# Reading a nanobody interface with a DUF4180 protein

The target is a DUF4180 domain-containing protein from Chloroflexota: MNYTLISTGNRSFLACSPDGPDSRVQSERDALDLVAACGENGTENLLLPAGCLNEDFFRLSTGLAGAILLKFSNYHIRCALVLSSEQAHRGRFAELVLEANRRNRELHFFTRSAEAERWLIDEGG

The starting binder is a nanobody (VHH): EVQLVESGGGVVQPGGSLRLSCAASGFTVSTHALYWYRQAAGIERELIASIKFFIFISYVDSVKGRFTISRDNSENTMYLQMNSLRAEDTGLYYCAALDFDDYSKEPRYWGQGTLVTVSS

The two are predicted to dock like this:
Amino acid sequence: MNYTLISTGNRSFLACSPDGPDSRVQSERDALDLVAACGENGTENLLLPAGCLNEDFFRLSTGLAGAILLKFSNYHIRCALVLSSEQAHRGRFAELVLEANRRNRELHFFTRSAEAERWLIDEGG
Amino acid sequence: EVQLVESGGGVVQPGGSLRLSCAASGFTVSTHALYWYRQAAGIERELIASIKFFIFISYVDSVKGRFTISRDNSENTMYLQMNSLRAEDTGLYYCAALDFDDYSKEPRYWGQGTLVTVSS
């Protein structure tokens, strides 16, 4: 998992990128490592592309989305996830996407990276 | 066998607090939408709090700021912390659950209920 701290004015976010399929977030432990990486870089804002997530994330019944998102919520990580259009509309997962975006608080899903970056540097939303 | 078992109901004075527990067996709370309902005498069962998609919590207006829904995945248990209780909170409290893969508009699994009485 590669991390890049991006700063714009007084706002910053940690941008993640995969460095191979074995670096994908696939457990609660991996989510805590991302929380720690945010803390080490002095930010609570996270840009997370779908390429950094194990495919089980997109099947709600695996519980992986819950394990990851609950840790982000508990540690007040503001997370923008960048998905393909197919992923954003996939079955029951699409309902999670719609609910998150309706609430627009600490979690938001995007299909374009530029929109996700703007959301992360926005003041309160 | 799927079971939801509520506990923690009782008699309390107005302004008091109670904590309800809902222990689940036969399924994992982390893969289900979780709900608290209440039913006062002569009234239809009312949804009062929910956790959907792991982290999305909602409350009916009458309990906002007074009740807190939560869960403990390691204990496979959901909770309802009820503070500043009022006489109109009296009723039978049910926990309920719905598998994320189930398209039902209503919860599939229900507890038998625990009675909360708020009286002076």
């Amino acid at each position: 998992m590669n991390y890049t701290l991006i700063s714009t004015g007084n706002r910053s976010f940690l941008a993640c990128s995969p460095d191979g399929p074995d670096s994908r977030v696939q457990s609660e432990r991996d989510a805590l490592d991302l929380v720690a990486a945010c803390g080490e870089n002095g930010t609570e804002n996270l840009l997370l592309p779908a390429g950094c997530l194990n495919e089980d994330f997109f099947r709600l019944s695996t519980g992986l989305a819950g394990a990851i998102l609950l840790k982000f919520s508990n540690y007040h990580i503001r997370c923008a996830l960048v998905l393909s259009s197919e992923q954003a509309h996939r079955g029951r997962f699409a309902e999670l996407v719609l609910e998150a975006n309706r609430r627009n608080r600490e979690l938001h899903f995007f299909t374009r990276s530029a929109e996700a970056e703007r959301w992360l540097i926005d003041e309160g939303g | 066998e799927v079971q939801l078992v509520e506990s923690g109901g009782g008699v309390v004075q107005p302004g008091g607090s109670l904590r309800l527990s809902c222990a689940a067996s036969g399924f994992t709370v982390s893969t289900h939408a979780l709900y608290w309902y209440r039913q006062a005498a002569g009234i239809e069962r009312e949804l009062i709090a929910s956790i959907k998609f792991f982290i999305f919590i909602s409350y009916v207006d009458s309990v906002k700021g007074r009740f807190t829904i939560s869960r403990d995945n390691s204990e496979n248990t959901m909770y309802l912390q009820m503070n500043s209780l009022r006489a109109e909170d009296t009723g039978l409290y049910y926990c309920a659950a719905l598998d994320f893969d189930d398209y039902s508009k209503e919860p599939r699994y229900w507890g038998q209920g625990t009675l909360v009485t708020v009286s002076s």

The site is mostly helical. Target L60, A65, G66, L69, L70 and L96 offer nonpolar surface, while target S61, R92, E95, E99 and R103 supply polar and charged groups. The nanobody meets them mainly through CDR2 (positions 53 to 58) and CDR3 (positions 100 to 103). Numbering runs sequentially along each chain and follows no antibody scheme.

All structures and binding changes here are computed predictions, not experimental observations. Each round mutates the best design so far and is compared with it.

## CDR2 and the target helices

Round 1 makes S58K in the binder. Predicted affinity for the target is greatly reduced. S58 hydrogen-bonds to target R103, whereas the lysine variant cannot be placed reliably. A likely reason is that a small hydroxyl suits an arginine partner, while a long, positive side chain repels it. S58 stays.

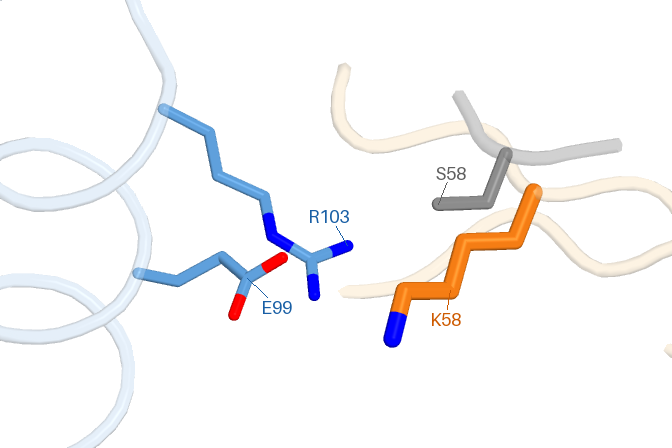
S58K beside target E99 and R103, with the old side chain gray, the new one orange and the target residues blue. In every panel, a dashed line is a polar contact in that particular model; a bond that most other predictions lack is treated as absent in the text.

Round 2 combines I55F with the CDR3 mutation D102Y. The modelled interface is plausibly less stable. Binder I55 rests against target L69 and L70, and the backbone of binder D102 hydrogen-bonds to target R92. The variant has no trustworthy bound structure, and this round alone cannot divide the blame. Neither mutation is kept.

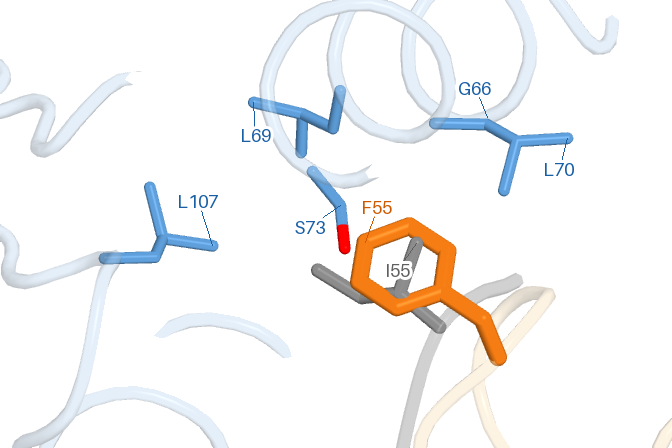
I55F with target G66, L69, L70, S73 and L107.

Round 3 tries F53K, which is flagged in the prediction as probably much looser than the best design so far. Binder F53 lies against target L60, E95 and L96. Lysine could in principle pair with the glutamate, but no dependable arrangement emerges. Taking a ring away from two leucines and offering them a charge probably costs too much, so F53 remains.

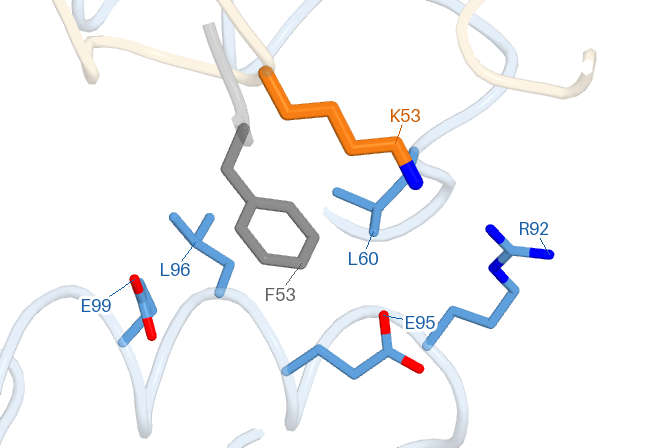
F53K with target L60, R92, E95, L96 and E99.

Round 4 makes F56Y. In terms of predicted binding, it leaves the nanobody roughly on par with the best design so far. Binder F56 contacts target E99, A100 and R103. Tyrosine keeps these and adds target L96, while binder Y103 gains contact with target G91. Either ring seems to serve, and extra contacts need not bring an advantage. The design retains F56.

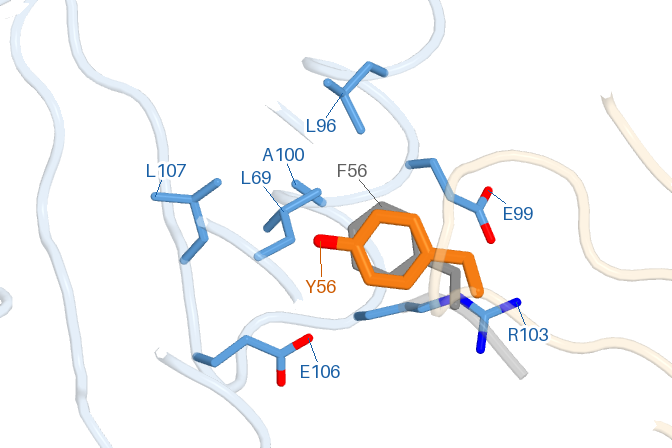
F56Y among target residues including L96, E99, A100 and R103.

## CDR3 near target L60 and R92

Round 5 tests D102Y alone. The variant's computed affinity sinks far below that of the best design so far. Binder D102 bonds to target R92 through its backbone, which tyrosine also has, yet the variant finds no convincing placement. The contacts do not explain this, though losing negative charge near an arginine may matter. The drop exceeds that of round 2, so I55F may not have been the harmful partner there. D102 stays.

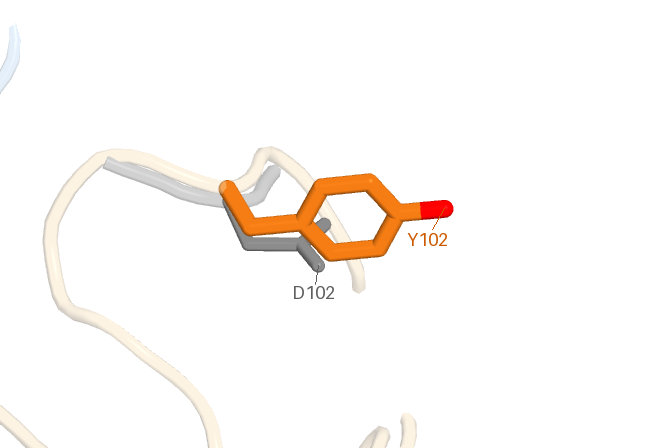
D102Y laid onto the earlier design's pose, with no target residue near enough to draw.

Round 6 makes F100M, and the variant shows better predicted binding. Like the phenylalanine, binder M100 leans on target L60 and uses its backbone to hydrogen-bond to target R92. Nearby, binder Y103 gains a hydrogen bond to the backbone of that arginine. Flexible methionine may preserve the nonpolar contact while letting the loop settle more comfortably. F100M is carried forward.

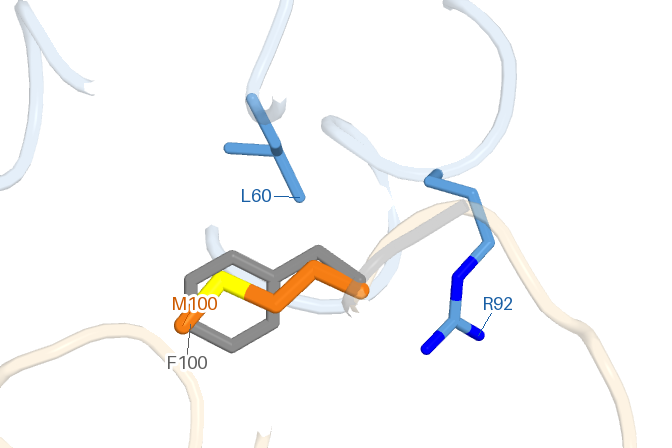
F100M with target L60 and R92.

## The nonpolar patch under CDR2

Round 7 pairs F53H with F54L. Modelled affinity for the target is sharply reduced. Both binder phenylalanines touch target L60 and L96, with F53 also reaching target E95 and F54 covering target A65 and G66. The variant's position on the target is uncertain. Histidine is more polar and leucine lacks a flat face, so either could spoil the packing. Both are dropped.

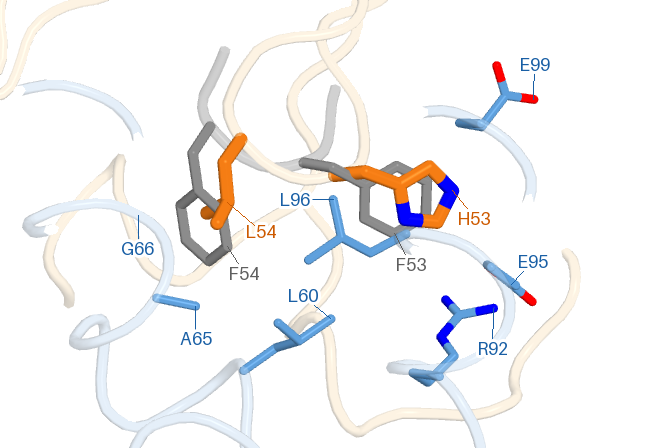
F53H and F54L with target residues including L60, A65, G66, E95 and L96.

Round 8 makes F54V, after which the interface is predicted to be less stable. Binder V54 still touches target G66 and picks up target L70, but loses the ring's contacts with target L60, A65 and L96. New hydrogen bonds from binder D101 to the target S61 backbone, and from the binder D102 backbone to target R92, do not compensate. Valine appears too short to span the patch, and F54 stays.

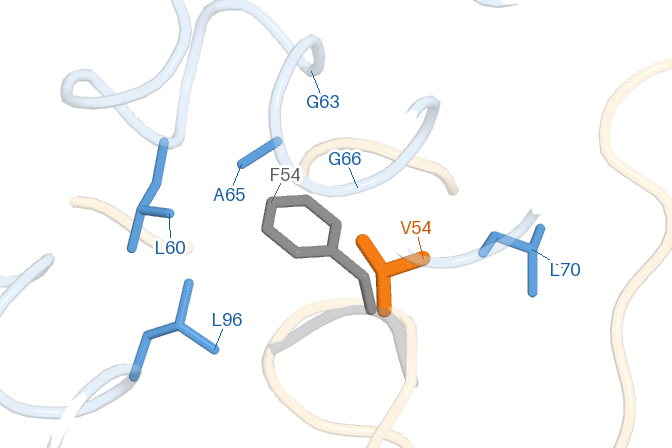
F54V with target L60, G63, A65, G66, L70 and L96.

## The acidic pair in CDR3

Round 9 tries D102W, flagged as probably far looser in modelled binding than the best design so far. In the design carrying M100, binder D102 only grazes target R92, and the tryptophan variant has no reliable bound arrangement. So light a contact does not account for the loss. The aspartate may instead contribute through charge or loop shape, and it is retained.

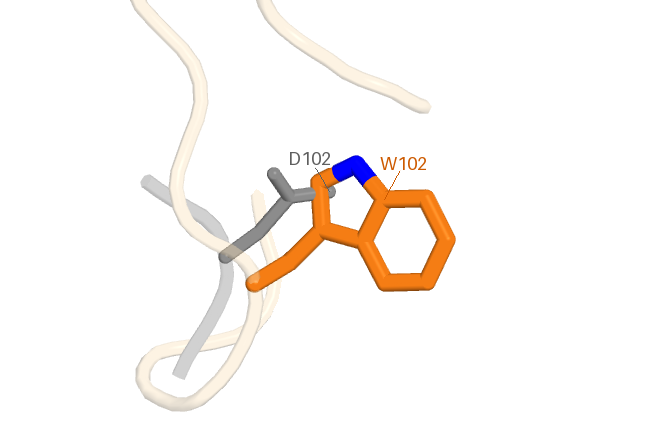
D102W, with no target residue close enough to appear.

Round 10 makes D101E. For binding the target, this is expected to make the nanobody superior to the best design so far. Binder D101 touches and hydrogen-bonds to target S61. E101 lies against both target L60 and S61 and hydrogen-bonds to their backbone. The charge is unchanged, so the extra methylene probably helps by giving the carboxylate more reach. D101E joins F100M.

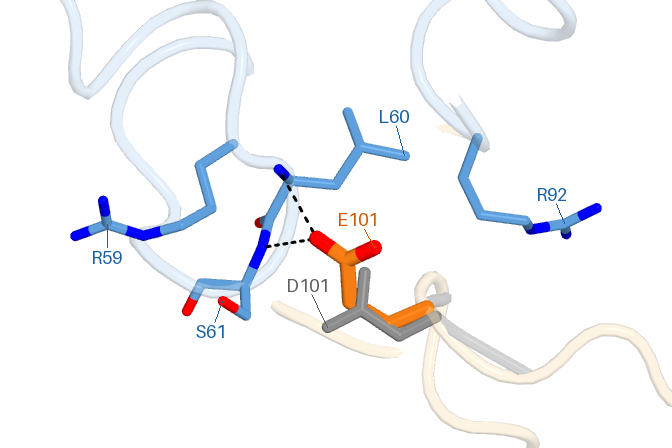
D101E with target R59, L60, S61 and R92.

Round 11 introduces D102Y beside the new binder E101. This variant's predicted affinity falls far below that of the best design so far. Y102 keeps the backbone hydrogen bond to target R92, and E101 gains a hydrogen bond to target S61, so the contacts leave the result unexplained. As in rounds 5 and 9, lost charge or added bulk could be responsible. The mutation is discarded.

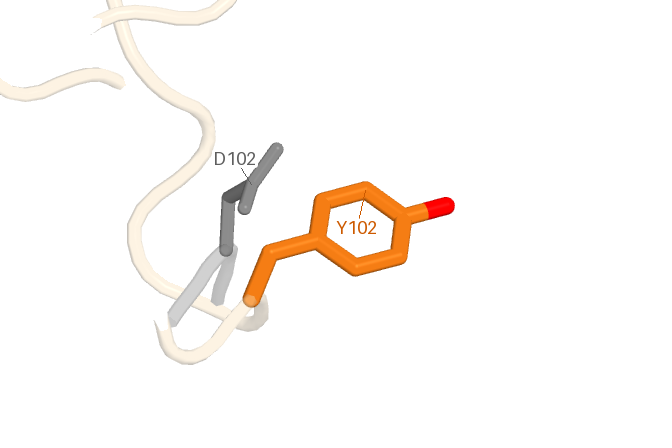
D102Y, with no target residue within drawing range.

## CDR2 packing and neighbouring CDR1

Round 12 makes F53M, and the variant shows much poorer computed binding. The ring contacts with target L60, E95 and L96 give way to a complex that cannot be modelled with confidence. Since neutral methionine fares badly here, as lysine does, this position probably needs the ring's shape as well as its nonpolar character. The exchange that helps at binder position 100 does not transfer, and F53 stays.

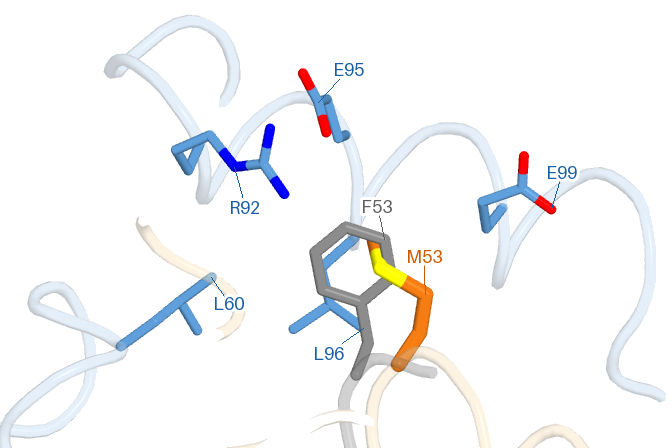
F53M with target L60, R92, E95, L96 and E99.

Round 13 combines A33N in CDR1 with I55L. Predicted affinity for the target is improved. Binder position 33 has no consistent target contact before or after. Where binder I55 sits against target L69 and L70, L55 only brushes these and target S73 and N104. The contacts offer no clear cause. Leucine's different branching or an indirect effect of asparagine might help, but neither is tested alone. Both are carried forward.

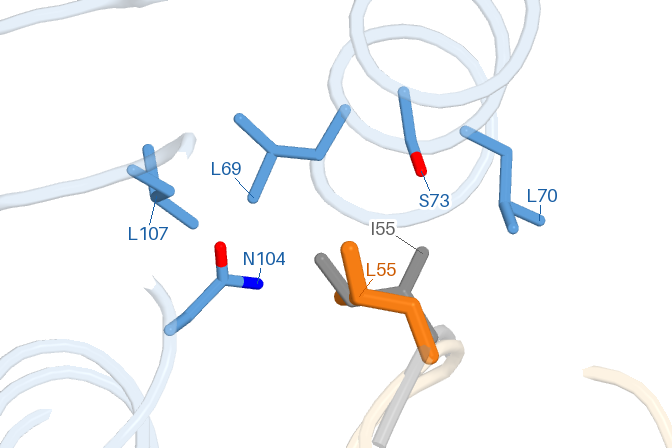
I55L with target L69, L70, S73, N104 and L107.

Round 14 pairs T31S with L55Y. The modelled interface is plausibly far less stable. Binder T31 rests on target S61, a contact that becomes faint with the smaller serine. Binder Y55 replaces leucine's light touches with packing against target L69, S73 and L107 and a hydrogen bond to target E106. Either mutation could carry the cost, and neither is kept.

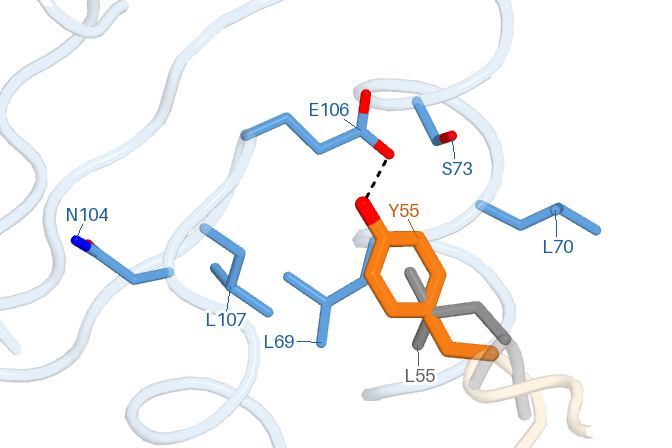
L55Y with target L69, L70, S73, N104, E106 and L107.

Round 15 tests L55Y alone. The prediction flags it as probably much looser than the best design so far. Here binder Y55 presses against target L69 and L70, which leucine only skims. Tyrosine thus causes a large predicted loss even without T31S. Its ring and polar hydroxyl together may fit poorly beside these leucines, although the contacts do not establish that. L55 stays.

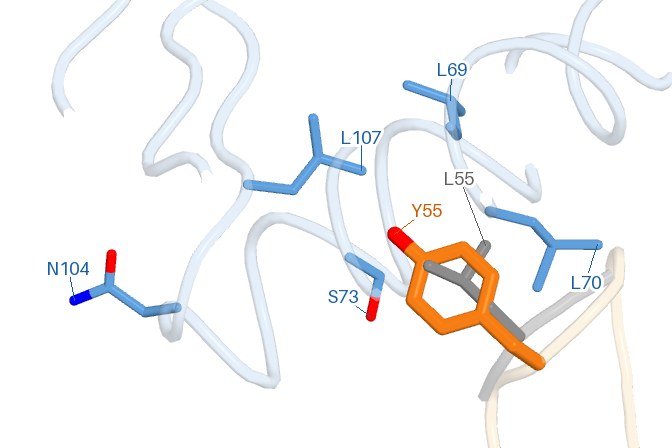
L55Y with target L69, L70, S73, N104 and L107.

## The whole interface

The best design overall comes from round 13 and carries A33N, I55L, F100M and D101E. It is predicted to bind far better than the start, and its interface is modelled with confidence.

Its sequence is: EVQLVESGGGVVQPGGSLRLSCAASGFTVSTHNLYWYRQAAGIERELIASIKFFLFISYVDSVKGRFTISRDNSENTMYLQMNSLRAEDTGLYYCAALDMEDYSKEPRYWGQGTLVTVSS

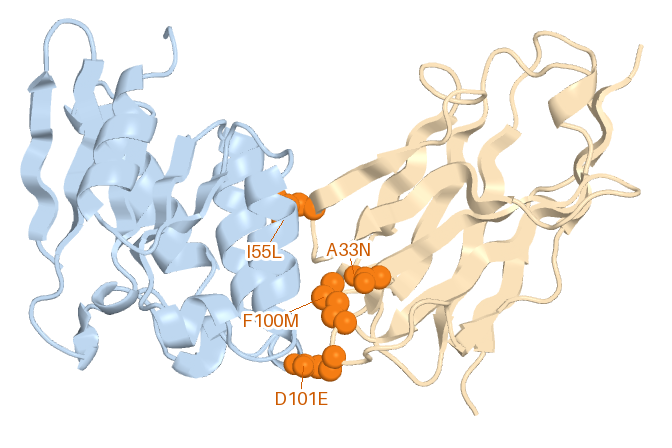
The final complex, with the target pale blue, the binder pale orange and the side chains that differ from the start as orange spheres.

The predictions favor an aromatic core in CDR2, with binder F53 and F54 covering the patch around target L60 and L96. Binder position 56 accepts phenylalanine or tyrosine against target E99 and A100, and the small hydroxyl of binder S58 suits target R103. Binder L55 and N33 are favored as a pair, with their separate roles unresolved.

In CDR3, they favor methionine at 100 against target L60, glutamate at 101 reaching the backbone of target L60 and S61, and aspartate at 102, which sits with binder Y103 by target R92.

The changes to avoid in the binder, according to these predictions, are lysine at 58, lysine or methionine at 53, valine at 54, tyrosine at 55 and large aromatics at 102, even where a replacement appears to add contacts.